# Redesigning a nanobody against a clostridial MazG domain

Our target is the NTP pyrophosphohydrolase MazG putative catalytic core domain-containing protein from Clostridium.

Target sequence: MELYKVYVSYKELNKEYVEYIEGILDKKIQDNSDIKITEKLNKFKNAFEELKVKSDEIDIDEKDKENLKDLQYLIVDAIFISYDLINFYTNNHIERFKMRITNYINKIRRVEHNLI

Starting nanobody, numbered sequentially along the chain: QVQLVESGGGLVQAGDSLRLSCAASGRISIFSKMGWFRQALGKEREFVAVIEAIGGNTYYTDSVKGRFTISRDNAKNTVYLQMNSLKPEDTAVYYCARFVDIRGSDYSRPEEYHYWGQGTQVTVSS

Backbone model:
Amino acid sequence: MELYKVYVSYKELNKEYVEYIEGILDKKIQDNSDIKITEKLNKFKNAFEELKVKSDEIDIDEKDKENLKDLQYLIVDAIFISYDLINFYTNNHIERFKMRITNYINKIRRVEHNLI
Amino acid sequence: QVQLVESGGGLVQAGDSLRLSCAASGRISIFSKMGWFRQALGKEREFVAVIEAIGGNTYYTDSVKGRFTISRDNAKNTVYLQMNSLKPEDTAVYYCARFVDIRGSDYSRPEEYHYWGQGTQVTVSS
Repeated sequence: MELYKVYVSYKELNKEYVEYIEGILDKKIQDNSDIKITEKLNKFKNAFEELKVKSDEIDIDEKDKENLKDLQYLIVDAIFISYDLINFYTNNHIERFKMRITNYINKIRRVEHNLI
Repeated sequence: QVQLVESGGGLVQAGDSLRLSCAASGRISIFSKMGWFRQALGKEREFVAVIEAIGGNTYYTDSVKGRFTISRDNAKNTVYLQMNSLKPEDTAVYYCARFVDIRGSDYSRPEEYHYWGQGTQVTVSS
């Protein structure tokens, strides 16, 4: 089922993503000097963008339309944070960078509790 | 809020079967995993079985494989645990639990589950 495959891909990617950006907070970085952070964030952003394209190509049954919308909301949100993190980091807005990470993690926890 | 209500517990003899039900209120998204845990007296709560909302995949702890079957009825928002060939070692309070799986969390850890039922006692006499 195409919807299930996109969901599994999203779930695996988001697990790696959350682990990675939480790890950045634990390192307590002070500046934008780590090019590996920018490279990794771009890889995640591109992967989420590819997944969004795949989700748009699904020939969806009526019964699954709301499920697809929920999944696409989560994918798009991951794209938005990835873009924000790259922008804040490359412009040396380190406190905004850290705050954006915290806000995403808190949002993921809210989704886990309250459901979209 | 999601509410979970278990039913079907009781006292049975070894070798008997019992079916537990867990009725959920509220919307169940495709991201949900619904599962059963059990806690014997003096022991920690342990994973028994889980079912995914999408795809219907199921997972079991080793000690119940082949004897227990988890299933769901999406129209009724209900998850079932069919327990066959019950043993005294299956005696426990059985809890229904649910979490939303959007980052590949470990379904066997109770800490990942955000909604729990009140529990139903299953007692298997020898």

Every structure and outcome here is computed by a model, and none has been verified by measurement.

## S29I and Y115V

We begin with binder S29, in CDR1, which grazes target L115, and binder Y115, in CDR3, which hydrogen-bonds to the target's H113 backbone. Swapping in S29I and Y115V is predicted to leave a much weaker binder. The model cannot place this mutant reliably, so we cannot trace the cause, and the starting design remains our template.

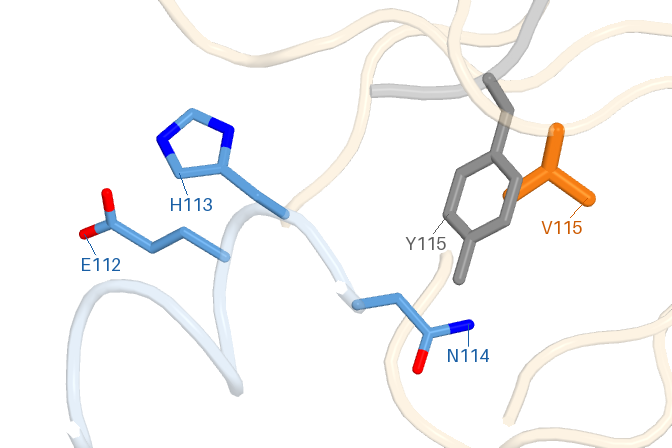
Y115V near target E112, H113 and N114, with the old side chain gray, the new one orange and the target blue. Only one of the repeated predictions is pictured each time, with dashes for its possible hydrogen bonds; the text follows the consensus of the predictions, so the two can differ.

## S29G, R98F and V100I

Binder S29 and R98 both brush target L115, while V100, in CDR3, rests against target E112 and L115. Relative to the template, S29G, R98F and V100I make the predicted interaction far weaker. Again, no trustworthy pose emerges to explain why.

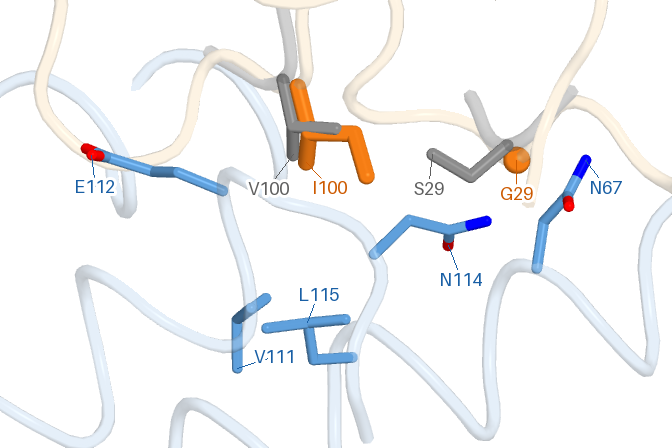
V100I and S29G with target N67, V111, E112 and L115.

## K33R and I54M

Binder K33, in CDR1, sits near another positive charge, target K11, and I54, in CDR2, lies against target M1, Y4 and Y7. The expected effect of K33R and I54M on affinity is strongly detrimental. The binding mode is uncertain, though arginine would do nothing to relieve the charge repulsion.

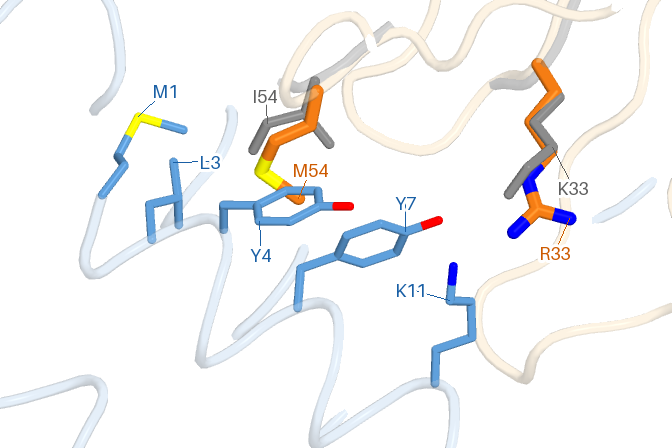
I54M and K33R, overlaid on the template's pose, with target M1, Y4, Y7 and K11.

## S29N and N57R

Back to binder S29, at the edge of target L115, now paired with N57, in CDR2, which hydrogen-bonds to target Y4. With S29N and N57R, the binding outlook is likely positive, and this mutant becomes the template.

N29 settles against target L115, and R57 keeps the bond to Y4 while also leaning on it. The extra contact may outweigh a lost salt bridge between binder E52 and target K11.

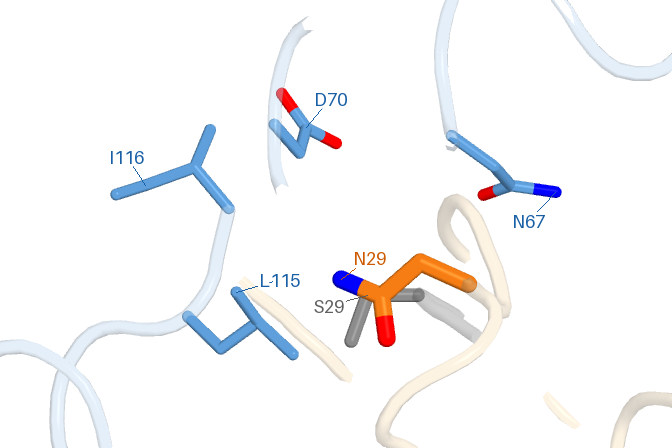
S29N with target N67, D70, L115 and I116.

## S32I, K33L and M34D

Of these neighbors in the binder's CDR1, S32 and M34 make no lasting target contact, and K33 still faces target K11. Swapping in S32I, K33L and M34D is predicted to give a much stronger binder, so we carry all three forward.

L33 only skims target Y7, and I32 and D34 make no steady contact. But look around them: binder E52 regains its salt bridge to target K11, N29 hydrogen-bonds to the target's L115 backbone, and I30 reaches target Y4, although R57 loses its hold there. Removing the repulsion plausibly helps, but we cannot separate the three substitutions.

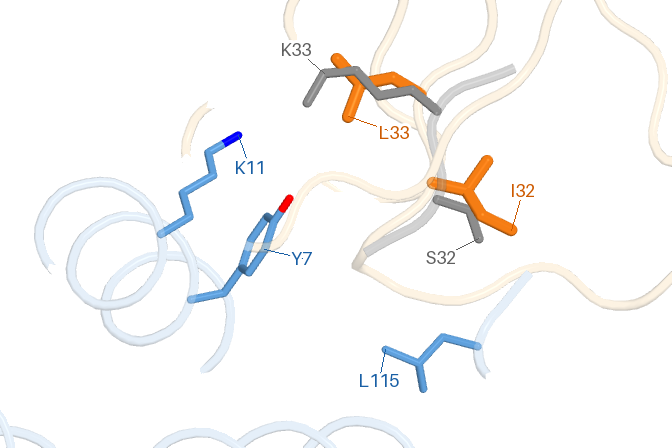
K33L and S32I with target Y7, K11 and L115.

## P110A and Y115V

In the binder's CDR3, P110 has no steady partner, and Y115 now rests on target I116. Relative to the template, P110A and Y115V make the modelled interaction stronger, and both join the template.

V115 keeps the I116 contact and A110 gains none, so contacts do not explain the improvement. Notice that Y115V fared badly earlier, with a different partner and template.

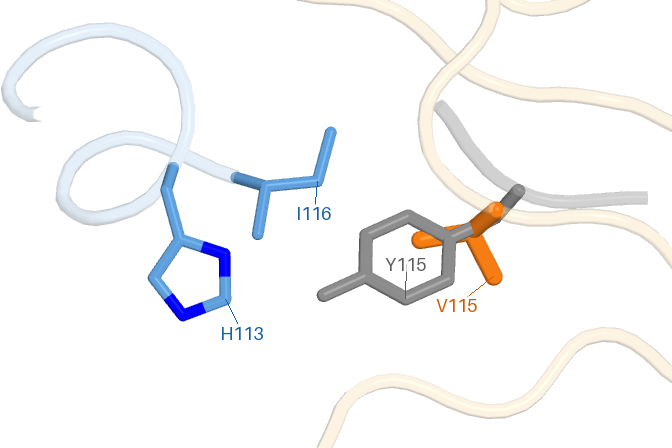
Y115V with target H113 and I116.

## R98L and H114M

Binder R98 and H114, both in CDR3, lie against target I116, and H114 also meets target E112. The predicted effect of R98L and H114M on affinity is severely detrimental, so the template stands.

Those contacts survive, and M114 adds target H113. Elsewhere, binder G104 loses its backbone hydrogen bond to target K11, perhaps because the loop shifts.

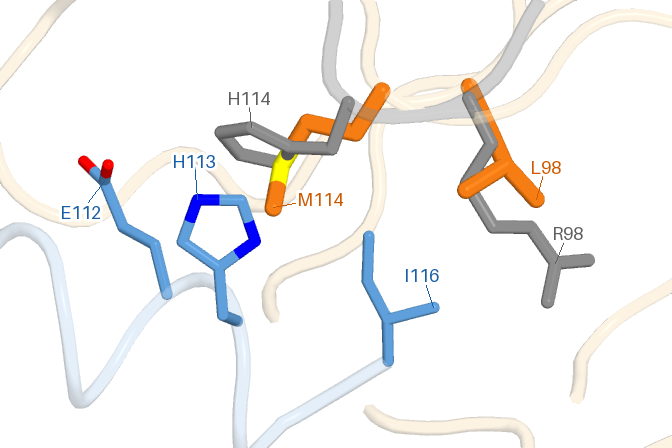
H114M and R98L with target E112, H113 and I116.

## N29Y and G104Q

Here both binder residues bond to the target's backbone: N29 to L115, and G104, in CDR3, to K11. For N29Y and G104Q, the computed binding outlook is strongly negative.

Y29 lies against target D70 instead, and Q104 against K11 and K15. Both hydrogen bonds are gone, and added bulk seems a poor substitute.

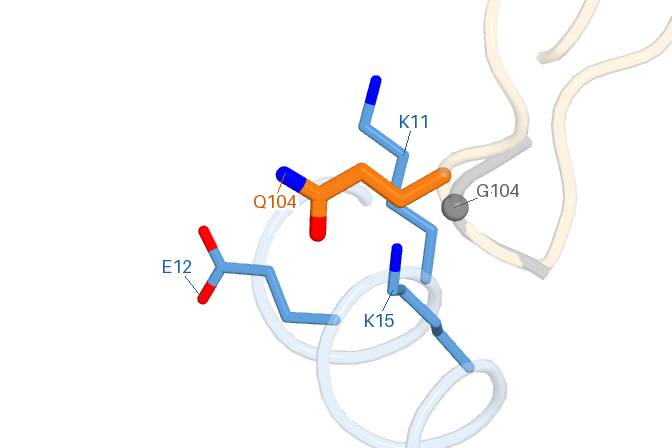
G104Q with target K11, E12 and K15.

## R57F and D101E

Binder R57 now only grazes target Y4. D101, in CDR3, forms a salt bridge with target K11 and a backbone hydrogen bond to Y7. Swapping in R57F and D101E is expected to leave a far weaker binder.

F57 gains nothing. E101 keeps the salt bridge, but the Y7 bond disappears, as does binder G104's bond to target K11. Glutamate has the same charge, yet its extra carbon may displace the loop.

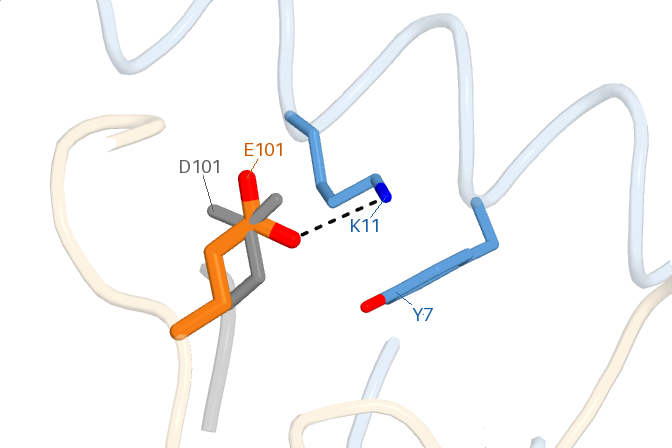
D101E with target Y7 and K11.

## F99K, D101E and R103W

Within the binder's CDR3, F99 brushes target I116, D101 holds target Y7 and K11, and R103 lies on target I108 while pairing with E112. Relative to the template, F99K, D101E and R103W make the predicted interaction much weaker.

K99 changes little. W103 spreads over target N14, V18, I108 and R109 and hydrogen-bonds to E112, but the salt bridges from binder positions 101 and 103 both vanish. The broader contact, and a new salt bridge from binder E112 to target R109, apparently cannot compensate.

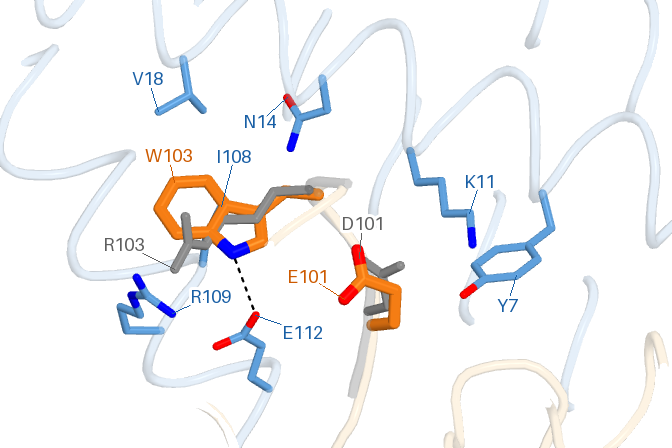
R103W and D101E with target Y7, K11, N14, V18, I108, R109 and E112.

## I30T and V100F

Binder I30, in CDR1, nestles among target L3, Y4, Y7 and N67, while V100 meets target E112, L115 and I116. The modelled effect of I30T and V100F on affinity is highly detrimental. Without a reliable pose, we can only suspect that threonine is too polar or phenylalanine too bulky.

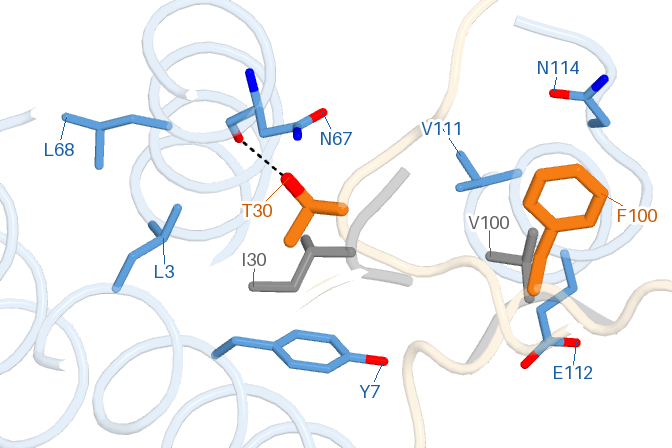
I30T and V100F with target L3, Y7, N67, V111 and E112.

## V100I, D101G and R103Y

Binder V100 sits against the target's C-terminal end, and D101 and R103 form salt bridges to target K11 and E112. With V100I, D101G and R103Y, the predicted binding outlook is very negative.

I100 keeps valine's contacts, and Y103 reaches target V18, E22 and I105. But G101 hardly meets the target, and losing both salt bridges is a likely cost.

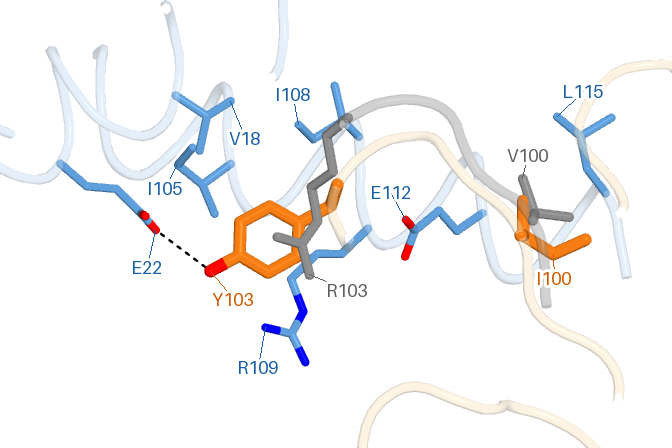
R103Y and V100I with target V18, E22, I105, I108, E112 and L115.

## N29D and I30L

In the binder's CDR1, N29 bonds to the target's L115 backbone, and I30 touches target L3, Y4, Y7 and N67. Swapping in N29D and I30L is predicted to leave a much weaker binder.

L30 trades target Y4 for L71. D29 loses the hydrogen bond and sits near target D70. Unlike asparagine, aspartate cannot donate a side-chain hydrogen bond, and its charge probably repels D70.

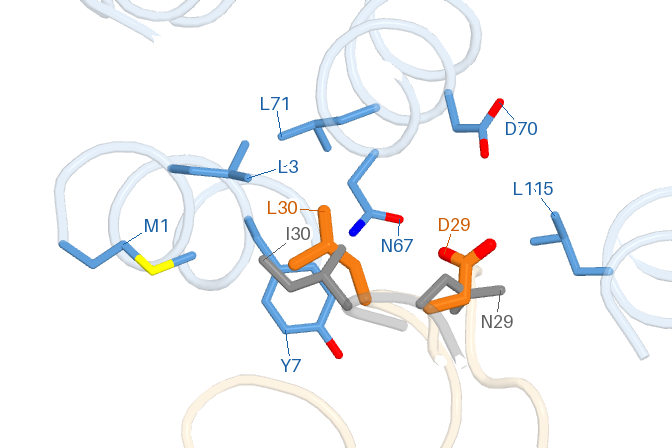
I30L and N29D with target L3, Y7, N67, D70, L71 and L115.

## I30L, D101S and R103Y

Binder I30 rests on the target's first helix and N67, while D101 and R103 pair with target K11 and E112. Relative to the template, I30L, D101S and R103Y make the computed interaction far weaker.

L30 again misses target Y4, S101 only skims Y7 and K11, and Y103 hydrogen-bonds to target R109. Once more, neutral side chains seem unable to replace the two salt bridges.

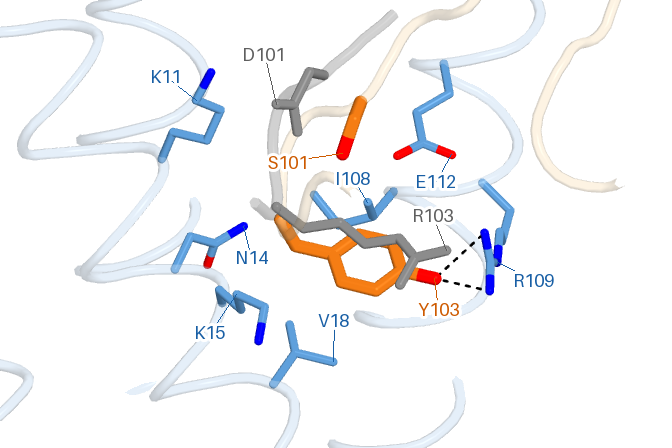
R103Y and D101S with target K11, N14, V18, I108, R109 and E112.

## F31Y and G104I

Binder F31, in CDR1, sits among target Y7, D70, L71, L74 and L115, and G104 bonds to the target's K11 backbone. The expected effect of F31Y and G104I on affinity is strongly detrimental.

Y31 loses target L71 and L115, suggesting that a hydroxyl suits this greasy patch poorly. I104 meets target K11, E12 and K15 but forfeits the backbone bond, which may need glycine's small size.

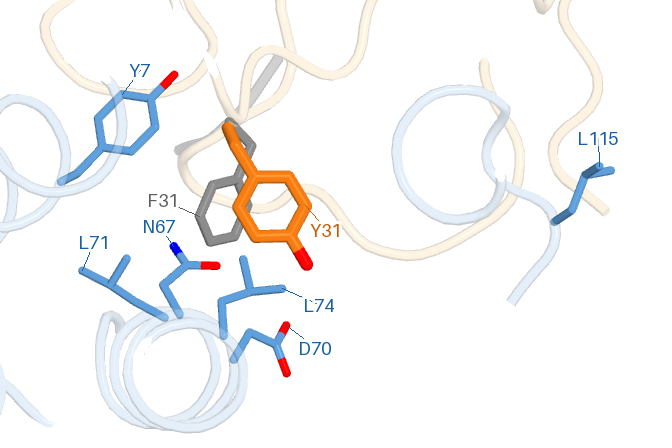
F31Y with target Y7, D70, L71, L74 and L115.

## I30Y and L33I

Binder I30 contacts target L3, Y4, Y7 and N67, whereas L33 just grazes Y7. For I30Y and L33I, the modelled binding outlook is sharply negative.

I33 behaves like leucine, Y30 loses target Y4, and binder G104's bond to target K11 disappears. These modest changes do not fully explain so large a drop.

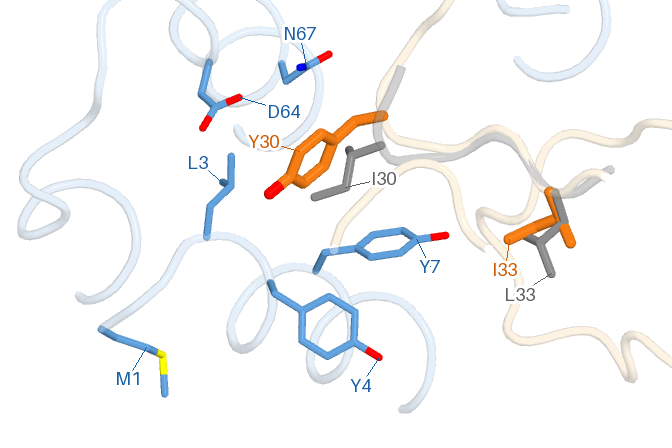
I30Y and L33I with target L3, Y4, Y7 and N67.

## F99D and G104S

Binder F99 lightly touches target I116, and G104 makes its backbone bond to target K11. Swapping in F99D and G104S is expected to leave a far weaker binder. The model finds no convincing pose; either substitution might disturb the shape of CDR3.

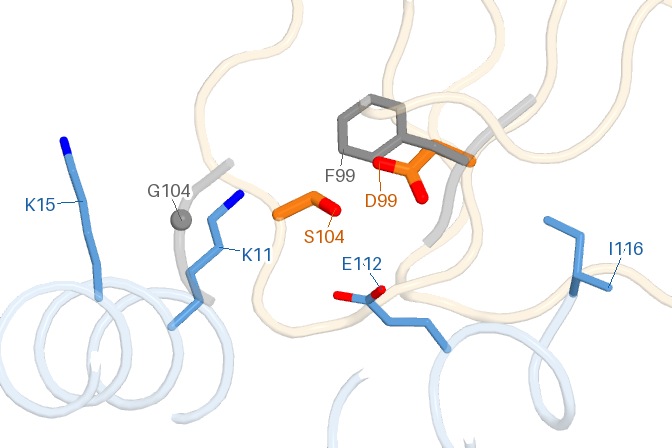
G104S and F99D, overlaid on the template's pose, with target K11, K15, E112 and I116.

## N29D and D101Q

Binder N29 bonds to the target's L115 backbone, and D101 engages target Y7 and K11. Relative to the template, N29D and D101Q make the predicted interaction much weaker. The pose is uncertain, but we would expect D29 to repel target D70, and neutral glutamine cannot form a salt bridge with K11.

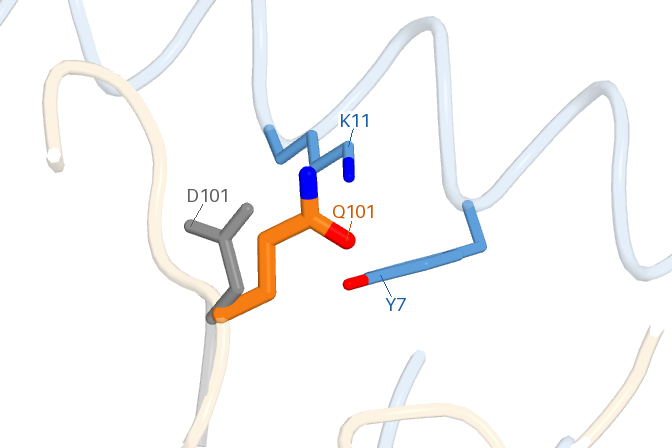
D101Q, overlaid on the template's pose, with target Y7 and K11.

## The final design and what the target wants

Our best design carries S29N, S32I, K33L, M34D, N57R, P110A and Y115V. Its interface is modelled with confidence, and it is predicted to bind far better than the starting nanobody.

Final sequence: QVQLVESGGGLVQAGDSLRLSCAASGRINIFILDGWFRQALGKEREFVAVIEAIGGRTYYTDSVKGRFTISRDNAKNTVYLQMNSLKPEDTAVYYCARFVDIRGSDYSRAEEYHVWGQGTQVTVSS

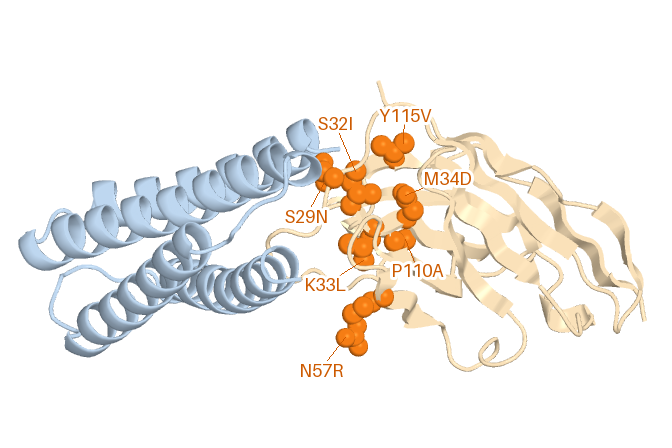
The whole final complex, with the target pale blue, the binder pale orange and the substituted side chains as orange spheres.

So what do the predictions favor? Since substitutions always came in groups, read these as trends.

In the binder's CDR1, they favor asparagine at 29 for the target's L115 backbone, isoleucine at 30 against target L3, Y4 and Y7, and phenylalanine at 31 against target L71 and L74. Position 33, near target K11, fares best uncharged, as leucine.

That target lysine wants acidic partners, binder E52 and the short D101, plus a backbone bond from glycine at 104. Target E112 wants the positive charge of binder R103. Nearby, binder V100 and the untested I102 supply hydrophobic contact, while R98, H114 and V115 cover target I116.

The predictions argue against a positive charge beside target K11, a negative one beside target D70, any side chain at binder 104, and trading salt bridges for aromatic bulk.